# Varying an antibody Fv against Pedobacter MoaD

The target is the MoaD protein from Pedobacter, whose residues appear without a prefix: MKVEILLFGRLTEILGSTHLLLEGLADTNAVCCHLEEQFPDLKQVKYKVAVDQLIIHGNKRLTDGMTVALMPPFSGG

The starting antibody Fv has heavy (H:) and light (L:) chains, each numbered sequentially: VH: QVQLQESGPGLVKPSETLSLTCTVSGFSLIFDLLHWVRQAPGKGLEWLGVIPLFGDVHYNTPFTSRLTISVDTSKNQFSLKLSSVTAADTAVYYCARLSPGYKMHWGQGTLVTVSS VL: EIVLTQSPDFQSVTPKEKVTITCRASQSVGELLHWYQQKPDQSPKLLIKHVSESVSGIPSRFSGSGSGTDFTLTINSLEAEDAATYYCQQDRLLPETFGQGTKLEIK

Modelled complex:
């Protein structure tokens, strides 16, 4: 199972791209933990998580074909 | 059906600003990435930049001083302005929309000729 | 910036042949490598995403493989309609880049 990760705002600077492709991650907490381990500067930035274009507030299980977005809370709109 | 349409003048004089608009039919999804790509006659594809609906625009390195990409979400339009053009900027200009799930849609392109 | 170098630049091929086009990246792009087809006077069309993932509406004779820095687009049993220029593209690191293109002609 592969999950597309979309990155916005300052997150694109930290990770160097507008998106990534990750596999083997069961839920959104696992995605965030994985990225924060690989890119420690991400731990210093507040960000929100969305799944399939809907902002989430807890942990959401991921299935194939879902898209996870990480965005700063202060981005426009 | 996602459709994109480029519009703007087909002829621009050297040293002036090339200005193009891309109109996207329907409402944009908030996580779309909107790209500009160009292709000089007989040449390959050249990525110009990308703008998310939220967040910072990113430009290809040679264009950082001359290129402005912006979006007007109320009109589902995004635009490209390239200042101080020369004949080297003659190209077909494409807009493209990358949607979640890696779904890519291209406009049909518009030729811009830079000539006196 | 990541440079993508395709090989060959041009190939004249016979229908029904298997065709391979390579793309080499100057540094790793992971799986963020995609293939486009462009026919004369048309917009590019996405053929293969994320190295090897199929795209809806694309014939199954198109496949992709590779990892890291070395990638291949394969056309099994080429058809006349496949005459086009093919580009690889990476979006692992900004700025995004395209390969220089590979032009295929039939006969």
């Amino acid at each position: 199972m592969k999950v597309e990760i979309l990155l916005f705002g300052r997150l694109t600077e930290i990770l160097g791209s507008t998106h990534l492709l990750l596999e083997g991650l069961a839920d959104t907490n696992a995605v965030c933990c994985h990225l924060e381990e690989q890119f420690p500067d991400l731990k210093q930035v507040k960000y929100k998580v969305a799944v399939d274009q809907l902002i989430i507030h807890g942990n959401k299980r991921l299935t194939d074909g879902m898209t996870v977005a990480l965005m700063p809370p202060f981005s426009g709109g | 059906q996602v459709q994109l349409q480029e519009s703007g003048p087909g002829l621009v004089k050297p040293s002036e600003t090339l200005s193009l608009t891309c109109t996207v039919s329907g409402f944009s999804l908030i996580f779309d990435l909107l790209h500009w790509v160009r292709q000089a006659p007989g040449k390959g594809l050249e990525w110009l930049g990308v703008i998310p609906l939220f967040g910072d625009v990113h430009y290809n390195t040679p264009f950082t001083s001359r290129l402005t990409i912006s979006v007007d979400t109320s009109k589902n339009q995004f635009s490209l302005k390239l200042s101080s053009v020369t004949a080297a900027d003659t190209a077909v200009y494409y807009c493209a929309r990358l949607s979640p799930g890696y779904k890519m849609h291209w406009g049909q392109g518009t030729l811009v000729t830079v000539s006196s | 910036e990541i440079v993508l170098t395709q090989s060959p630049d041009f190939q004249s091929v016979t229908p029904k042949e298997k065709v391979t086009i390579t793309c080499r990246a100057s540094q790793s792009v992971g799986e963020l490598l995609h293939w486009y087809q462009q026919k004369p006077d048309q917009s590019p069309k996405l053929l293969i995403k994320h190295v090897s993932e199929s795209v809806s509406g694309i014939p199954s004779r198109f496949s992709g493989s590779g990892s890291g820095t070395d990638f291949t687009l394969t056309i099994n049993s080429l058809e006349a309609e496949d005459a086009a220029t093919y580009y690889c593209q990476q979006d692992r690191l900004l700025p995004e880049t395209f390969g220089q293109g590979t032009k295929l002609e039939i006969k």

Every structure here, and every verdict on binding, is computed rather than measured.

What happens with H:P52L, in CDR-H2?

Result: Predicted binding is essentially unchanged. H:Pro52 rests against the target's Phe8, and leucine keeps that contact while also reaching Thr18. The extra nonpolar reach seems to offer little, so the starting design remains the parent sequence, the running best on which each candidate is built.

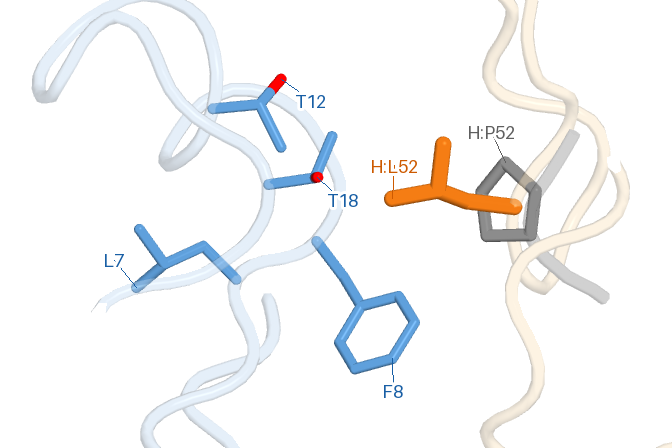
H:P52L beside target Phe8 and Thr18, with the old side chain gray, the new one orange and target residues blue. The close-ups each come from a single predicted structure, whose polar contacts are dashed; the text counts only contacts that most of the models share.

How does a candidate pairing H:V50N in CDR-H2 with H:P100G in CDR-H3 fare?

Result: It ranks far worse. H:Val50 only grazes Thr18, whereas H:Pro100 lies against Leu6, Gln53 and Thr67. The candidate cannot be placed reliably on the target, so its new contacts are unknown. Glycine may loosen a loop that proline stiffens, but the polar asparagine could also be responsible.

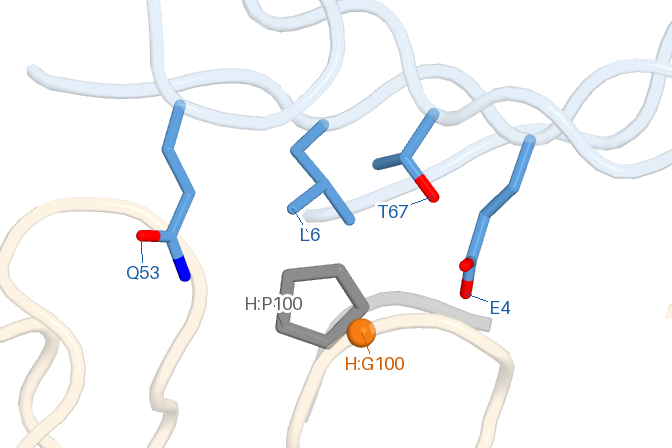
H:P100G with target Glu4, Leu6, Gln53 and Thr67.

What does L:R92S do in CDR-L3?

Result: Predicted binding is sharply reduced. L:Arg92 donates a hydrogen bond to the backbone of Leu15 and leans on Leu20. Serine gives up both, leaving a backbone hydrogen bond to Ser17, while His19 switches its hydrogen bond from L:Asp91 to L:His50. Serine is probably too short to stand in for arginine.

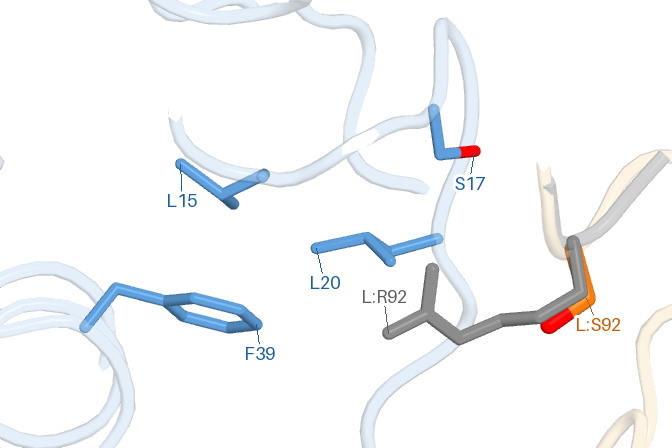
L:R92S with target Leu15, Ser17 and Leu20.

Next comes CDR-H3: what is the effect of H:G101N?

Result: The candidate ranks about level with the parent sequence, which is kept. Glycine and asparagine both form a hydrogen bond to Glu4 through their backbone. That bond needs no particular side chain, which may be why the substitution is tolerated.

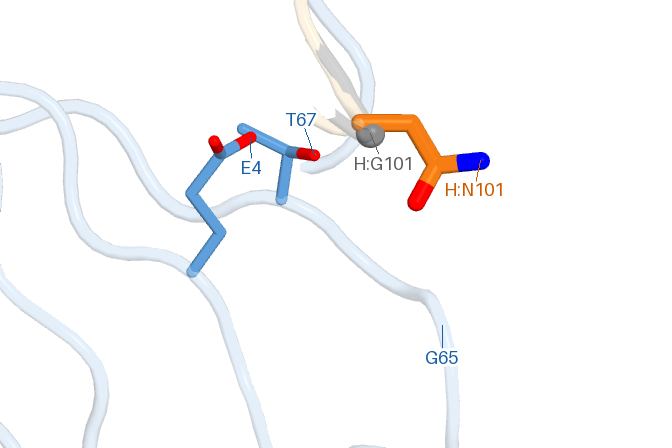
H:G101N with target Glu4, Gly65 and Thr67.

What if L:L94R puts a positive charge into CDR-L3?

Result: This candidate is predicted to bind more weakly. L:Leu94 lies along Ser17 and Thr18, with a main-chain hydrogen bond to the backbone of Gly16. Arginine preserves that bond but turns to Thr12, touching it and hydrogen bonding to its side chain and backbone. Elsewhere, L:Glu53 gains a salt bridge with Lys2. Polar groups must shed water to pair up, so these gains may not repay the loss of leucine's fit.

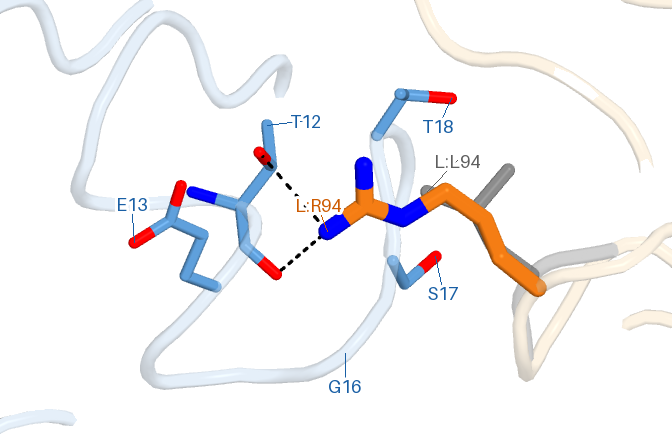
L:L94R with target Thr12, Gly16, Ser17 and Thr18.

How does L:R92K, exchanging one basic residue for another, compare?

Result: The substitution is predicted to diminish binding. Like serine, lysine makes a backbone hydrogen bond to Ser17 and loses the contacts with Leu15 and Leu20, although here H:Phe54 also meets Phe74. Positive charge alone appears insufficient, which points to the shape and hydrogen bonding of arginine's guanidinium group.

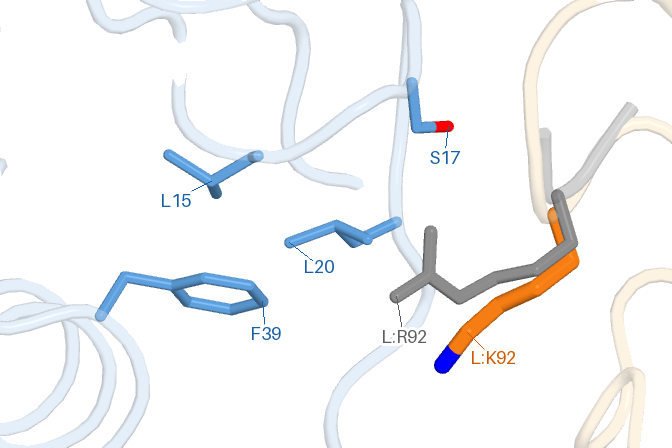
L:R92K with target Leu15, Ser17 and Leu20.

What about L:L93G, at the neighboring position?

Result: It ranks worse than the parent sequence. L:Leu93 covers Gly16 in a target loop, and glycine hardly reaches it. Because Gly16 has no side chain to offer, the binder probably has to supply the bulk. Added flexibility in CDR-L3 could also contribute.

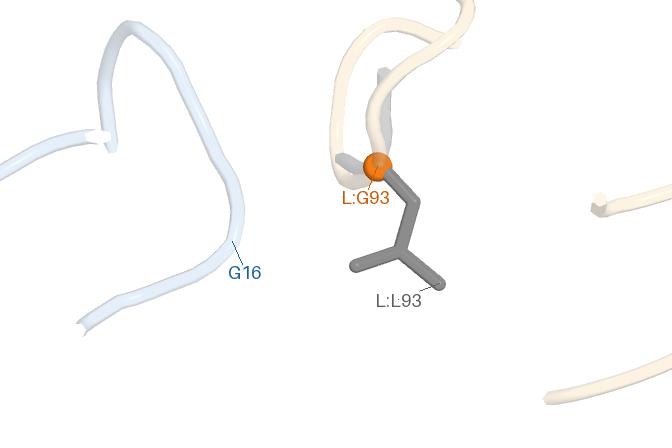
L:L93G with target Gly16.

What follows from H:H58Y in CDR-H2?

Result: Predicted binding stays about the same, and the parent sequence stands. H:His58 forms a hydrogen bond with Thr12, while tyrosine finds no lasting contact with the target. That bond therefore seems to contribute little, perhaps because water can satisfy the threonine equally well.

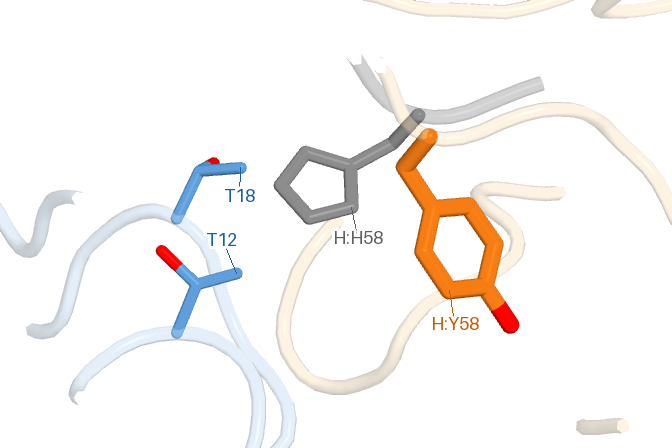
H:H58Y with target Thr12 and Thr18.

What happens when H:D56G in CDR-H2 is combined with L:D91N in CDR-L3?

Result: Predicted binding is improved, and this candidate becomes the parent sequence. Neither H:Asp56 nor its replacement holds a steady target contact. L:Asn91 touches and hydrogen bonds to His19, as the aspartate does, and adds a backbone hydrogen bond to Ser17. Meanwhile H:Tyr102 comes away from His19, and L:Arg92 from Leu20. The new bond or the removal of negative charge may help, but neither substitution is tested alone.

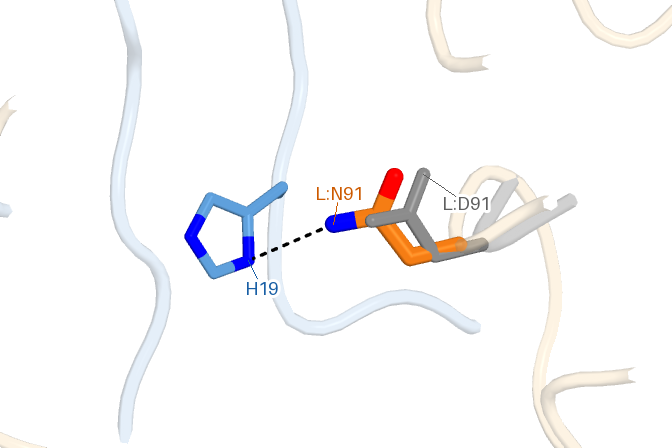
L:D91N with target His19.

How do H:F31L in CDR-H1 and L:L94V in CDR-L3 perform together?

Result: The pair is predicted to bind much more weakly. H:Phe31 spreads across Phe8, Ala50, Gln53, Ala69 and Met71, a largely nonpolar patch. Leucine adds a backbone hydrogen bond to Gln53 but misses Ala50 and Met71. L:Val94 loses the backbone bond to Gly16 and the close fit along that loop, merely brushing Thr18.

H:Leu29 and H:Ile30 pick up contacts with Gln53, while H:Leu33 leaves Thr18 and H:Pro100 leaves Leu6. Both smaller side chains plausibly weaken the fit, though their shares cannot be separated.

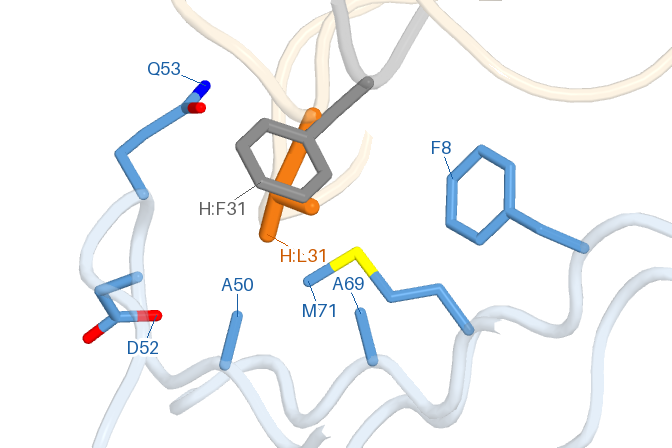
H:F31L with target Phe8, Ala50, Gln53, Ala69 and Met71.

What is the effect of H:L98P in CDR-H3?

Result: Predicted binding is greatly reduced. H:Leu98 only skims His19, and proline has no stable target contact. Around it, H:Phe31 loses Ala69 and H:Pro100 loses Leu6 and Thr67, although H:Leu33 gains Phe8 and H:Tyr102 regains His19. These scattered changes suggest that leucine helps hold the binding loops in position.

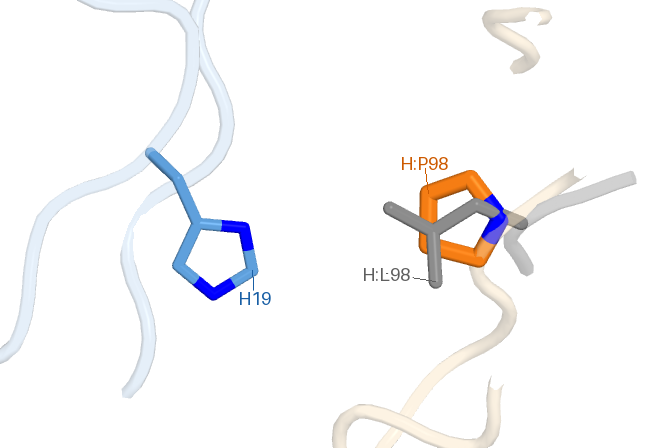
H:L98P with target His19.

What does removing a hydroxyl group through H:Y102F do?

Result: The ranking hardly moves, so tyrosine stays. Either residue at this CDR-H3 position uses its backbone to hydrogen bond with Glu4. The hydroxyl takes no part in that bond and appears dispensable.

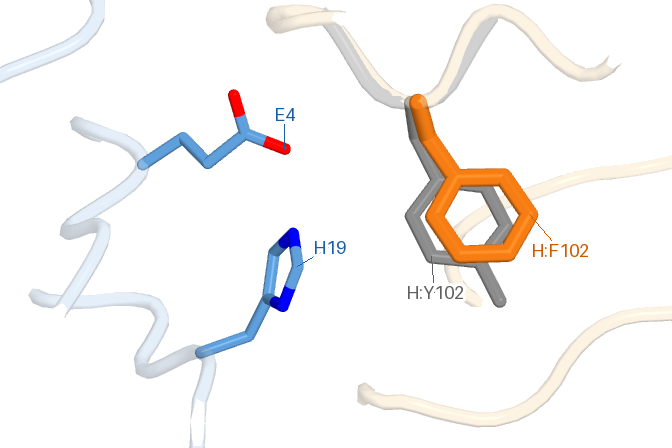
H:Y102F with target Glu4 and His19.

How does H:L98T, with a small polar side chain, turn out?

Result: It ranks far worse than the parent sequence. Threonine loses leucine's faint touch on His19, which is too little to explain the outcome. Since threonine and proline are both costly, leucine's size and nonpolar character may matter for the antibody's own structure.

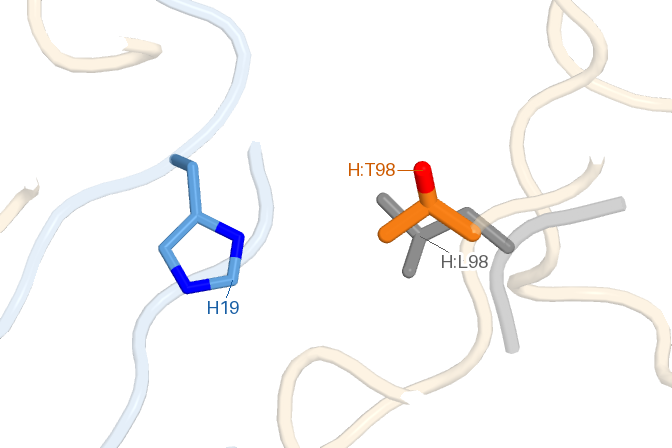
H:L98T with target His19.

What if H:P52E places an acidic residue in CDR-H2?

Result: The candidate is predicted to bind more tightly and takes over as the parent sequence. Glutamate retains proline's contact with Phe8 and adds a hydrogen bond to the backbone of Gly9. H:Phe54 also reaches Pro72, H:Gly101 makes a backbone hydrogen bond to Thr67, and H:Tyr102 returns to His19, while L:Leu94 no longer presses against Gly16.

Glutamate's methylene groups can lie against an aromatic ring while its carboxylate accepts a bond from a backbone amide. That combination may explain why it helps where leucine makes no difference.

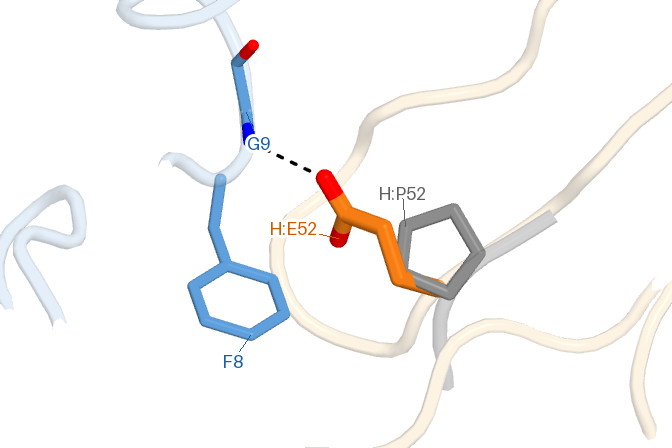
H:P52E with target Phe8 and Gly9.

What comes of H:L33H in CDR-H1?

Result: This substitution is predicted to boost binding and joins the parent sequence. H:Leu33 contacts only Thr18. Histidine nestles among Phe8, Thr18 and His19 and forms a hydrogen bond to the backbone of Leu7, in a target strand. A flat ring with polar nitrogens seems well suited to this mix of aromatic surface and available backbone.

Elsewhere, H:His58 settles against Thr12 and Glu13, and L:Leu94 against Gly16. The predicted gain comes even though H:Gly101 loses its bond to Thr67 and L:Asn91 lets go of His19.

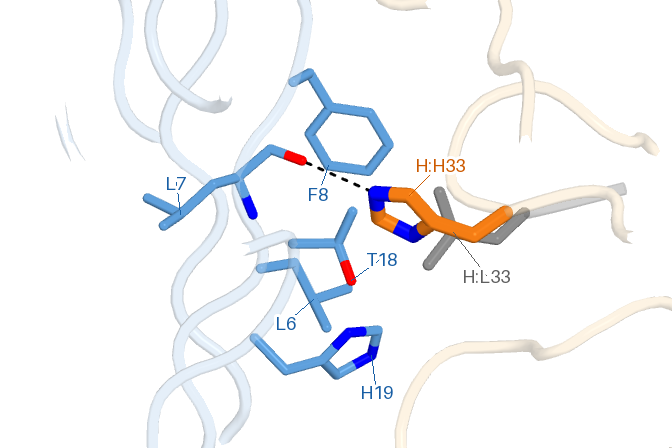
H:L33H with target Leu7, Phe8, Thr18 and His19.

How does H:E52Y, an aromatic ring in place of the carboxylate, compare?

Result: Predicted binding is strongly reduced, so glutamate is retained. Tyrosine touches Phe8, Gly9 and Pro72 but lacks the hydrogen bond to Gly9. In addition, H:Phe31 and H:Phe54 both lose Phe8, and H:His33 loses His19. The bulky ring probably displaces its neighbors as well as sacrificing a useful polar contact.

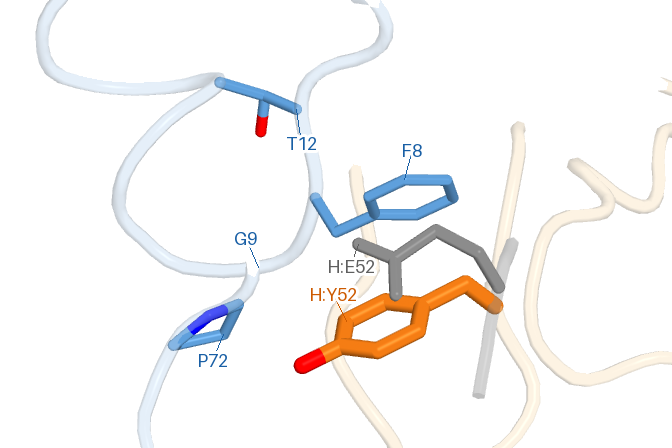
H:E52Y with target Phe8, Gly9 and Pro72.

What happens with H:D32F in CDR-H1 alongside H:P100H in CDR-H3?

Result: The candidate ranks far worse and is set aside. H:Asp32 scarcely meets Phe8, and phenylalanine sits against Gln53 instead. H:His100 gives up proline's contacts with Leu6 and Gln53 for a glancing touch on Glu4. H:Phe31 trades Phe8 and Ala69 for Ile55, and His19 contacts L:Asn91 in place of H:His33. The larger side chains may push the loops out of register, though either could be the cause.

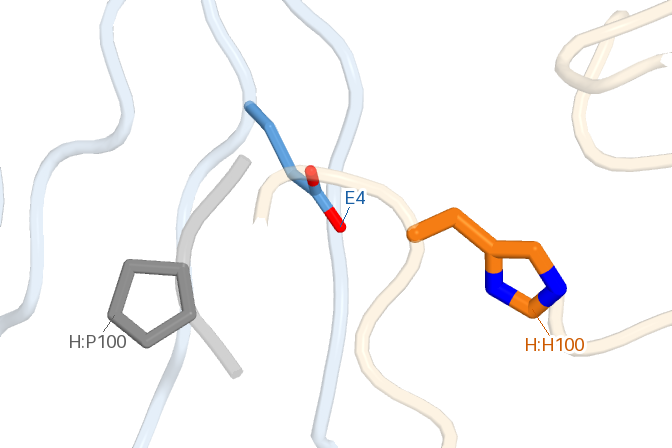
H:P100H near target Glu4, with the old binder laid onto the new pose.

The best design overall carries H:L33H, H:P52E, H:D56G and L:D91N. It ranks far better than the start, and its interface is predicted with confidence.

Its sequence is: VH: QVQLQESGPGLVKPSETLSLTCTVSGFSLIFDHLHWVRQAPGKGLEWLGVIELFGGVHYNTPFTSRLTISVDTSKNQFSLKLSSVTAADTAVYYCARLSPGYKMHWGQGTLVTVSS VL: EIVLTQSPDFQSVTPKEKVTITCRASQSVGELLHWYQQKPDQSPKLLIKHVSESVSGIPSRFSGSGSGTDFTLTINSLEAEDAATYYCQQNRLLPETFGQGTKLEIK

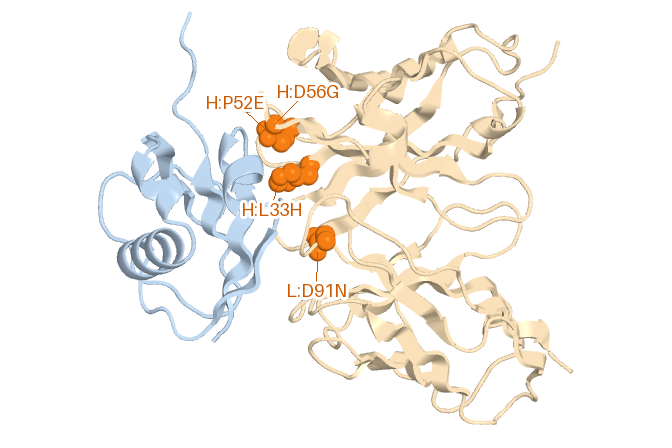
The whole final complex, with the target pale blue, the binder pale orange and side chains that differ from the start as orange spheres.

For this target, the predictions favor aromatic cover of the nonpolar surface around Phe8 and Met71. H:Phe31 supplies it on the Ala50 and Ala69 side, and H:Phe54 toward Pro72 and Phe74. The clearest gains come from side chains that touch Phe8 while hydrogen bonding to the adjacent target backbone: H:His33 with Leu7, and H:Glu52 with Gly9. Tyrosine in place of that glutamate is strongly disfavored.

In CDR-H3, the predictions favor keeping the nonpolar H:Leu98, despite its modest contact, and the compact H:Pro100 against Leu6 and Gln53, although the proline is only changed in paired substitutions. H:Gly101 and H:Tyr102 engage Glu4 through their backbones and tolerate asparagine and phenylalanine, respectively. H:His58 in CDR-H2 likewise tolerates tyrosine.

In the light chain, the predictions favor L:Arg92 over lysine or serine, with L:Leu93 and L:Leu94 lying along the loop from Gly16 to Thr18. Neutral L:Asn91 and H:Gly56 are supported as a pair. The changes to avoid are shrinking the leucines of CDR-H3 and CDR-L3, trading the fit of L:Leu94 for a charged side chain, and adding bulk that draws the binder's aromatic rings away from Phe8.